Researcher: The target is a PfkB domain-containing carbohydrate kinase from Alteromonas, possibly just one domain of it.

Target sequence: MRVGFIGECMAELKKVDGLLQEGFAGDTFNSAVYLKRTFPALESYFISAIGSDPLSKEMLEFTRGESINTRFLYAHPDKHIGLYKIYTDACGERSFTYWRNDSAAKGLMSLLNESDTASLTAMDMVLFSGISLAVLNREDLNKFWRLLEAVDL

Starting minibinder: MIILVEPDYEEYLKDKSKEEREEIIKDVEESYEQIEKIFEKKGVKKEDSLFIINANFEEFLEKNKEVFKKAIKKLQ

Co-folded model of the target and the binder:
Amino acid sequence: MRVGFIGECMAELKKVDGLLQEGFAGDTFNSAVYLKRTFPALESYFISAIGSDPLSKEMLEFTRGESINTRFLYAHPDKHIGLYKIYTDACGERSFTYWRNDSAAKGLMSLLNESDTASLTAMDMVLFSGISLAVLNREDLNKFWRLLEAVDL
Amino acid sequence: MIILVEPDYEEYLKDKSKEEREEIIKDVEESYEQIEKIFEKKGVKKEDSLFIINANFEEFLEKNKEVFKKAIKKLQ
Repeated sequence: MRVGFIGECMAELKKVDGLLQEGFAGDTFNSAVYLKRTFPALESYFISAIGSDPLSKEMLEFTRGESINTRFLYAHPDKHIGLYKIYTDACGERSFTYWRNDSAAKGLMSLLNESDTASLTAMDMVLFSGISLAVLNREDLNKFWRLLEAVDL
Repeated sequence: MIILVEPDYEEYLKDKSKEEREEIIKDVEESYEQIEKIFEKKGVKKEDSLFIINANFEEFLEKNKEVFKKAIKKLQ
């Protein structure tokens, strides 16, 4: 069984015991990890874009370390992954600063090629968020509809 | 199967203007209409193949484990 998760994974920065820690997270990405851990026999695909920089390579390695297939995790030539930092105050309240306005993931639909589009139609299940669609321009939205129409329902 | 996650738009869009939020919501509603047209065009019952959820995926998976087990078994 092949399950495709379309979304964005970001680098996460937070301080723990005075030390800056780096991780990777995203709502759709976290769902891909959870499903794979619950049903190890299925093929989980994260469908997104990263940059070509060292931080993007770390994310790629992290994703593979979770046994998630990265065949459709494309390297954007000029853009970078999104980033956020978590701030925790003395009361334990969290706040976030984001650097994601022009993230590589937003360019996913322009990075898909025809042969990969055909392979994506073999997905048994596709999961995505309404927010991930809401950030697409009209041209990319049209590409997305054609992709979904080709998926074997 | 298509799973569409409906996020808490107030939280995700809290730093956007009212006009930006309304435009984003309109685009999302258009997206839902397009998905329904795809199912209608293919003649597939959406009750069997489309899930629109407003809870986190982990909670959805736990409540629907039998659906996933059945789908995995059917493909083996």

How does the binder sit?

Modeller: All structures and binding effects here are computed, not measured. The binder's opening strand pairs with the target strand running through Val126 and Phe128. Its second helix lies against target Trp145, Leu148 and Glu149, while its third helix and the preceding loop cover target Tyr34, Leu35 and Phe39.

Researcher: What comes of Met1 to Phe, Ile3 to Ala and Glu58 to Gln together?

Modeller: The modelled interaction is about unchanged, so the starting design stays. Positions 1 and 3, at the binder's opening strand, keep their backbone hydrogen bonds, although Ala3 no longer reaches target Met125. In the loop, Gln58 meets target Tyr34 as glutamate does. Backbone pairing may make these side chains forgiving.

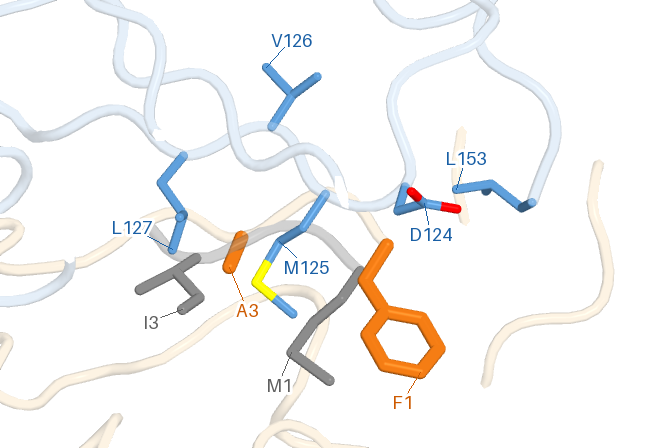
Met1 to Phe and Ile3 to Ala near target Asp124 through Leu127, with old side chains gray, new ones orange and target residues blue. These views use one predicted model apiece and draw its polar contacts as dashes; some don't hold up in repeat predictions, and the text doesn't count them.

Researcher: And Phe68 to Gly, in the third helix?

Modeller: That weakens the modelled interaction. The ring lies among target Leu35, Phe39 and Met125, whereas glycine only grazes Phe39. Leaving this hydrophobic patch uncovered is the likely cost, and glycine may also loosen the helix.

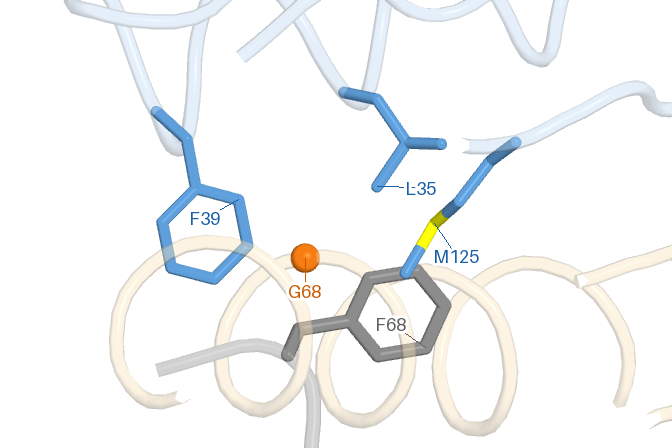
Phe68 to Gly beside target Leu35, Phe39 and Met125.

Researcher: What about Leu4 to Glu, in the strand?

Modeller: It makes little difference to the modelled interaction and is not kept. Both side chains touch target Phe128, perhaps because glutamate's methylene groups can stand in for part of leucine.

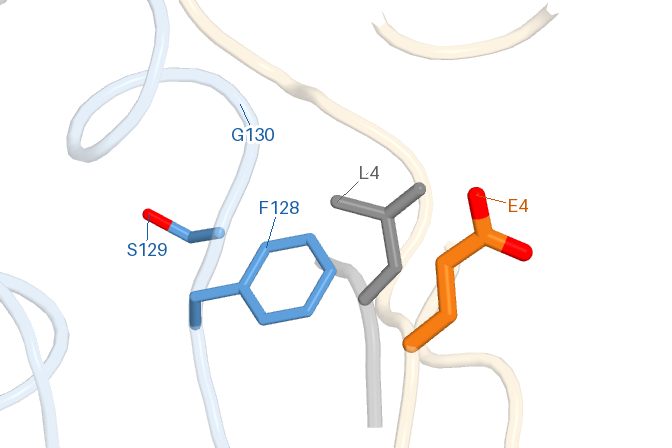
Leu4 to Glu beside target Phe128, Ser129 and Gly130.

Researcher: Leu61 to Ile, in the third helix?

Modeller: The modelled interaction holds roughly level, and the starting design remains the best design so far. Isoleucine loses target Thr38 but keeps Tyr34 and Leu35, which seem to accept either hydrophobic shape.

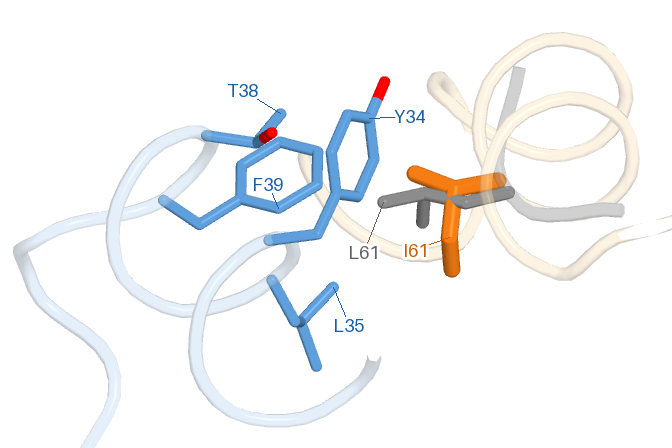
Leu61 to Ile near target Tyr34, Leu35, Thr38 and Phe39.

Researcher: How does Phe60 to Tyr fare, in the loop just before it?

Modeller: The modelled interaction gets much stronger, making this the best design so far. Phenylalanine has no steady contact with the target. Tyrosine hydrogen-bonds to target Ser31 and settles against Tyr34 and Leu35. The added hydroxyl plausibly anchors the ring at a surface that mixes polar and hydrophobic groups.

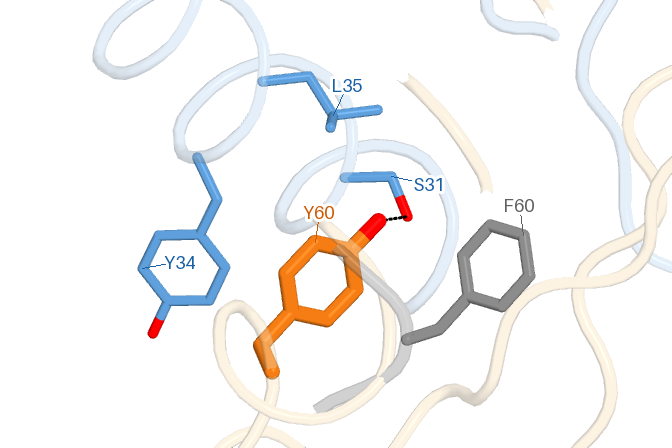
Phe60 to Tyr with target Ser31, Tyr34 and Leu35, the old binder overlaid on the new pose.

Researcher: With Tyr60 in place, what does Lys42 to Ala do in the second helix?

Modeller: It leaves the modelled interaction much weaker. Lysine hydrogen-bonds to the backbone of target Glu149 and Val151 and lies along Leu153, which alanine merely brushes. The neighbouring salt bridge from binder Lys41 to target Glu149 also goes. A long side chain with a donor tip appears suited to capping the end of this target helix.

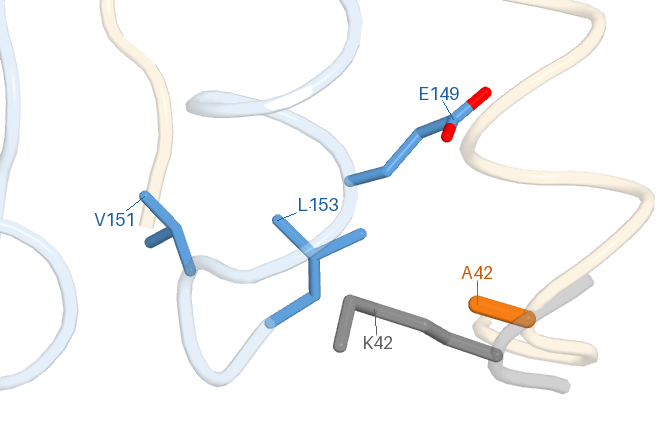
Lys42 to Ala near target Glu149, Val151 and Leu153.

Researcher: What about combining Ile2 to Val, Ala55 to Val and Lys65 to Thr?

Modeller: The modelled interaction strengthens, and all three carry forward in the best design so far. In the strand, Val2 keeps target Phe128 but gives up Leu148 and Leu153. Loop residue 55 still touches target Asp27, and position 65 in the third helix trades target Thr38 for Phe39. Binder Phe57 also moves onto target Ser31 and Leu35. No single mutation can be credited.

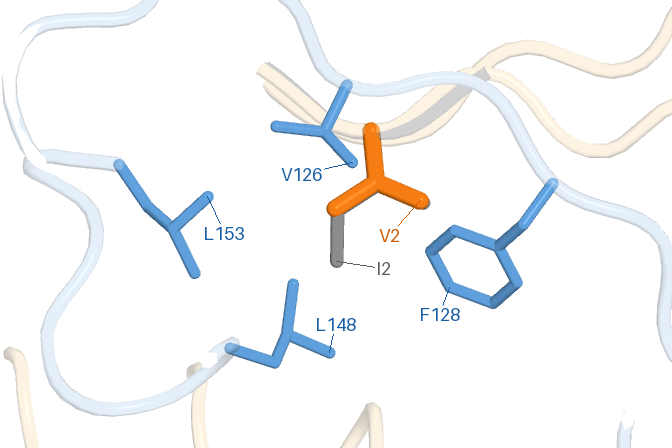
Ile2 to Val near target Val126, Phe128, Leu148 and Leu153.

Researcher: And Ile38 to Lys, in the second helix?

Modeller: Here the modelled interaction weakens sharply. Isoleucine touches target Leu148 and Glu149, but lysine keeps only Glu149, without forming a salt bridge, and binder Lys41 loses its own bridge to that residue. Hydrophobic cover for Leu148 seems more useful here than another positive charge.

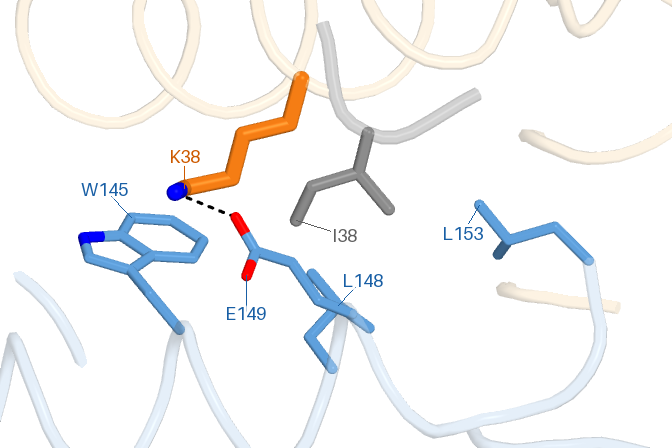
Ile38 to Lys near target Trp145, Leu148, Glu149 and Leu153.

Researcher: Suppose Val2 to Ile comes with Gln34 to Lys and Asn64 to Tyr?

Modeller: Together they make the modelled interaction far weaker. Ile2 regains target Leu148 and Leu153, and Lys34 in the second helix stays on target Trp145. Tyr64, in the third helix, hydrogen-bonds to target Ser31 and reaches Leu35 and Leu127, where asparagine has no steady contact. Against those gains, binder Glu6 loses its hydrogen bond to target Gly130 and binder Lys41 its salt bridge. The contacts do not single out a cause.

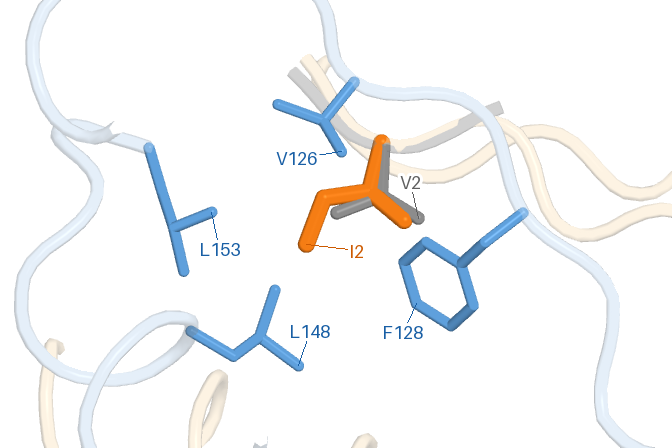
Val2 to Ile beside target Val126, Phe128, Leu148 and Leu153.

Researcher: What happens with Glu6 to Asp, at the end of the strand?

Modeller: A stronger modelled interaction makes this the best design so far. Glutamate hydrogen-bonds to the backbone of target Gly130, whereas aspartate uses its own backbone to pair with Phe128 and Gly130. The pose shifts and the strand slides by a residue: binder Val2 takes over the pairing with target Asp124 and Val126, and binder Met1 nestles against target Thr121 and Met123. The gain may come from this new alignment more than from the shorter side chain directly.

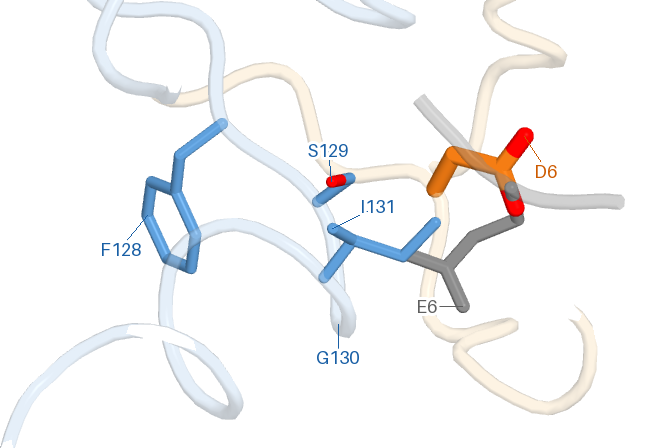
Glu6 to Asp alongside target Phe128 through Ile131.

Researcher: From that design, what does the loop mutation Val55 to Asn do?

Modeller: The modelled interaction becomes much weaker. Valine rests against target Asp27 while its backbone hydrogen-bonds to Ser31, and asparagine keeps no steady contact. Alanine also reaches Asp27 in an earlier design, so a compact nonpolar residue may help seat this loop.

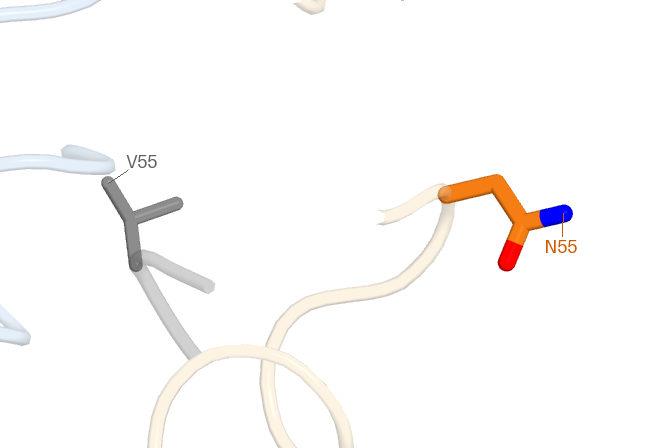
Val55 to Asn, with the old binder overlaid on the new pose and no target residue near enough to draw.

Researcher: And Glu58 to Ala, further along the loop?

Modeller: This gives a weaker modelled interaction. Glutamate lies against target Tyr34, which alanine hardly reaches. Glutamine keeps that contact in the earlier combined design, suggesting that length counts for more than charge.

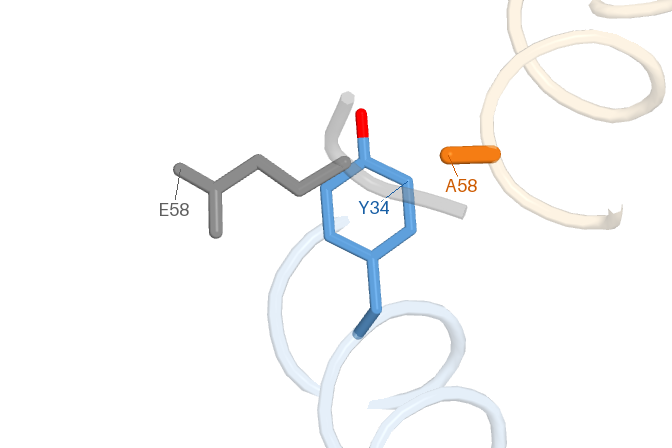
Glu58 to Ala beside target Tyr34, the old binder overlaid on the new pose.

Researcher: Ile72 to Leu, in the third helix?

Modeller: The modelled interaction gets weaker. Isoleucine touches target Met1, while leucine meets Phe39, Ala41 and Leu42 instead. Across the interface, binder Ile38 loses target Leu148 and binder Lys42 loses target Leu153. Those distant losses may outweigh the new local packing.

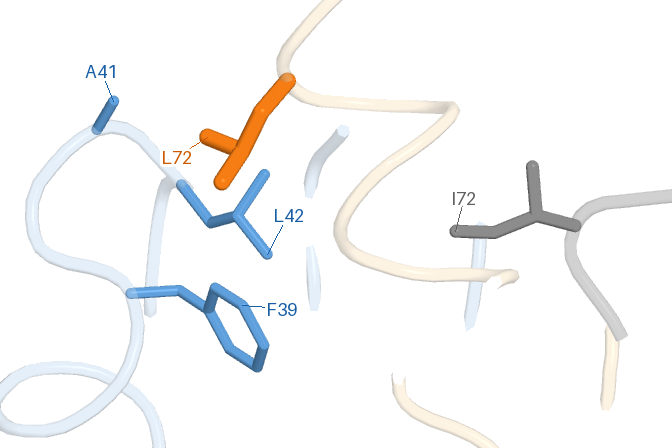
Ile72 to Leu with target Phe39, Ala41 and Leu42, the old binder overlaid on the new pose.

Researcher: How about Val2 to Tyr, Val5 to Ile and Tyr32 to Val together?

Modeller: The modelled interaction weakens greatly. In the strand, Tyr2 preserves the backbone pairing and the contact with target Met125, and Ile5 stays on target Phe128. In the second helix, Val32 scarcely reaches target Leu133, which tyrosine covers. That is the clearest local loss, but the combination does not isolate it.

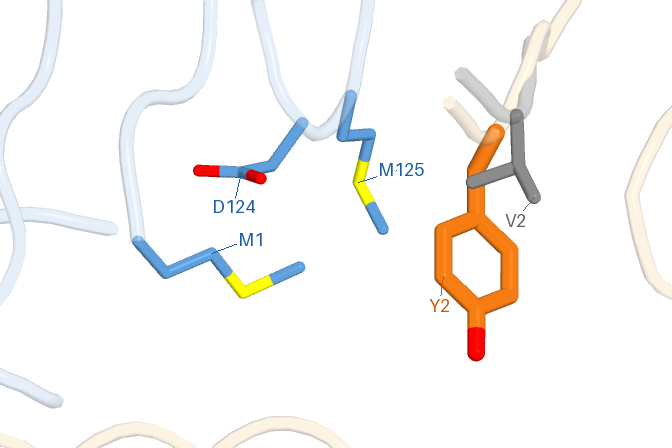
Val2 to Tyr near target Met1, Asp124 and Met125.

Researcher: And Val5 to Ala alone?

Modeller: It produces a far weaker modelled interaction. Valine sits against target Phe128, whereas alanine touches Leu127 and pairs with the Phe128 backbone. Binder Met1 leaves target Thr121 and Met123 and resumes its earlier pairing, so the strand appears to slip back. A branched side chain at position 5 probably helps hold the newer alignment.

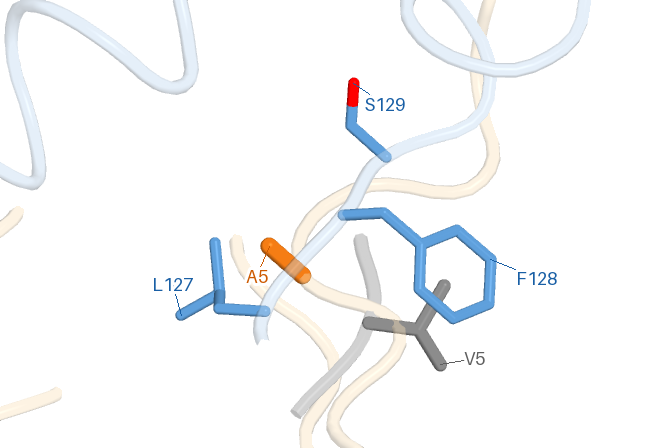
Val5 to Ala beside target Leu127, Phe128 and Ser129.

Researcher: What about Tyr9 to Val, in the loop after the strand?

Modeller: The result is a much weaker modelled interaction. Both residues touch target Gly130 and Ile131, so the local contacts do not explain it, though the ring may cover that surface more fully.

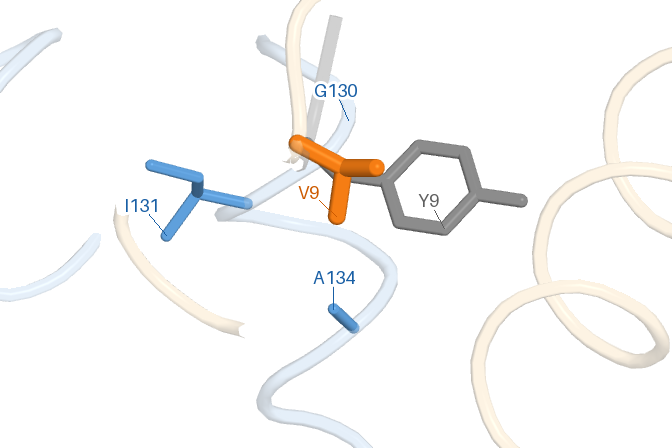
Tyr9 to Val near target Gly130, Ile131 and Ala134.

Researcher: Which design comes out best overall?

Modeller: The one combining Ile2 to Val, Glu6 to Asp, Ala55 to Val, Phe60 to Tyr and Lys65 to Thr. Its interface is confidently predicted, and its modelled interaction is much stronger than the starting design's.

Final sequence: MVILVDPDYEEYLKDKSKEEREEIIKDVEESYEQIEKIFEKKGVKKEDSLFIINVNFEEYLEKNTEVFKKAIKKLQ

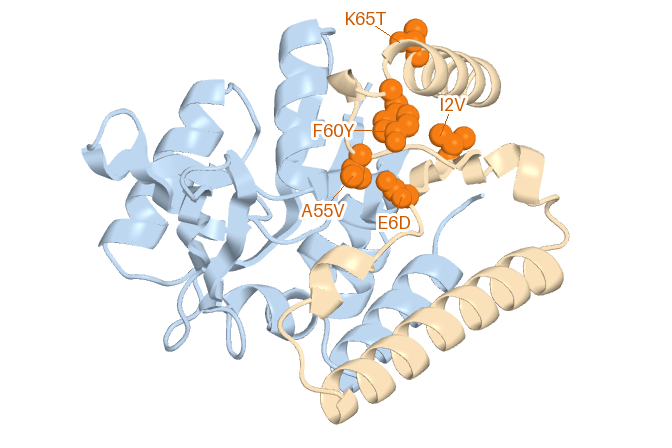
The final complex, with the target pale blue, the binder pale orange and side chains that differ from the start as orange spheres.

Researcher: So what does this target want from a binder?

Modeller: The predictions favor a strand paired along target Asp124 to Gly130, with binder Asp6 at its end, branched Val5 against target Phe128, and aromatic Tyr9 over target Ile131. On the second helix, they favor hydrophobic Ile38 against target Leu148 and long Lys42 donating hydrogen bonds to the target backbone.

On the other flank, they favor compact Val55, a side chain at 58 long enough to reach target Tyr34, a large hydrophobe such as Phe68 over target Leu35 and Phe39, and isoleucine over leucine at 72. Tyrosine at 60 brings a large predicted gain when introduced, although it has no steady target contact in the final pose.

They disfavor shrinking binder positions 5, 9, 42, 58 or 68, or putting lysine at 38 or asparagine at 55. New local contacts alone are a poor guide, since a mutation can also unsettle distant parts of the interface.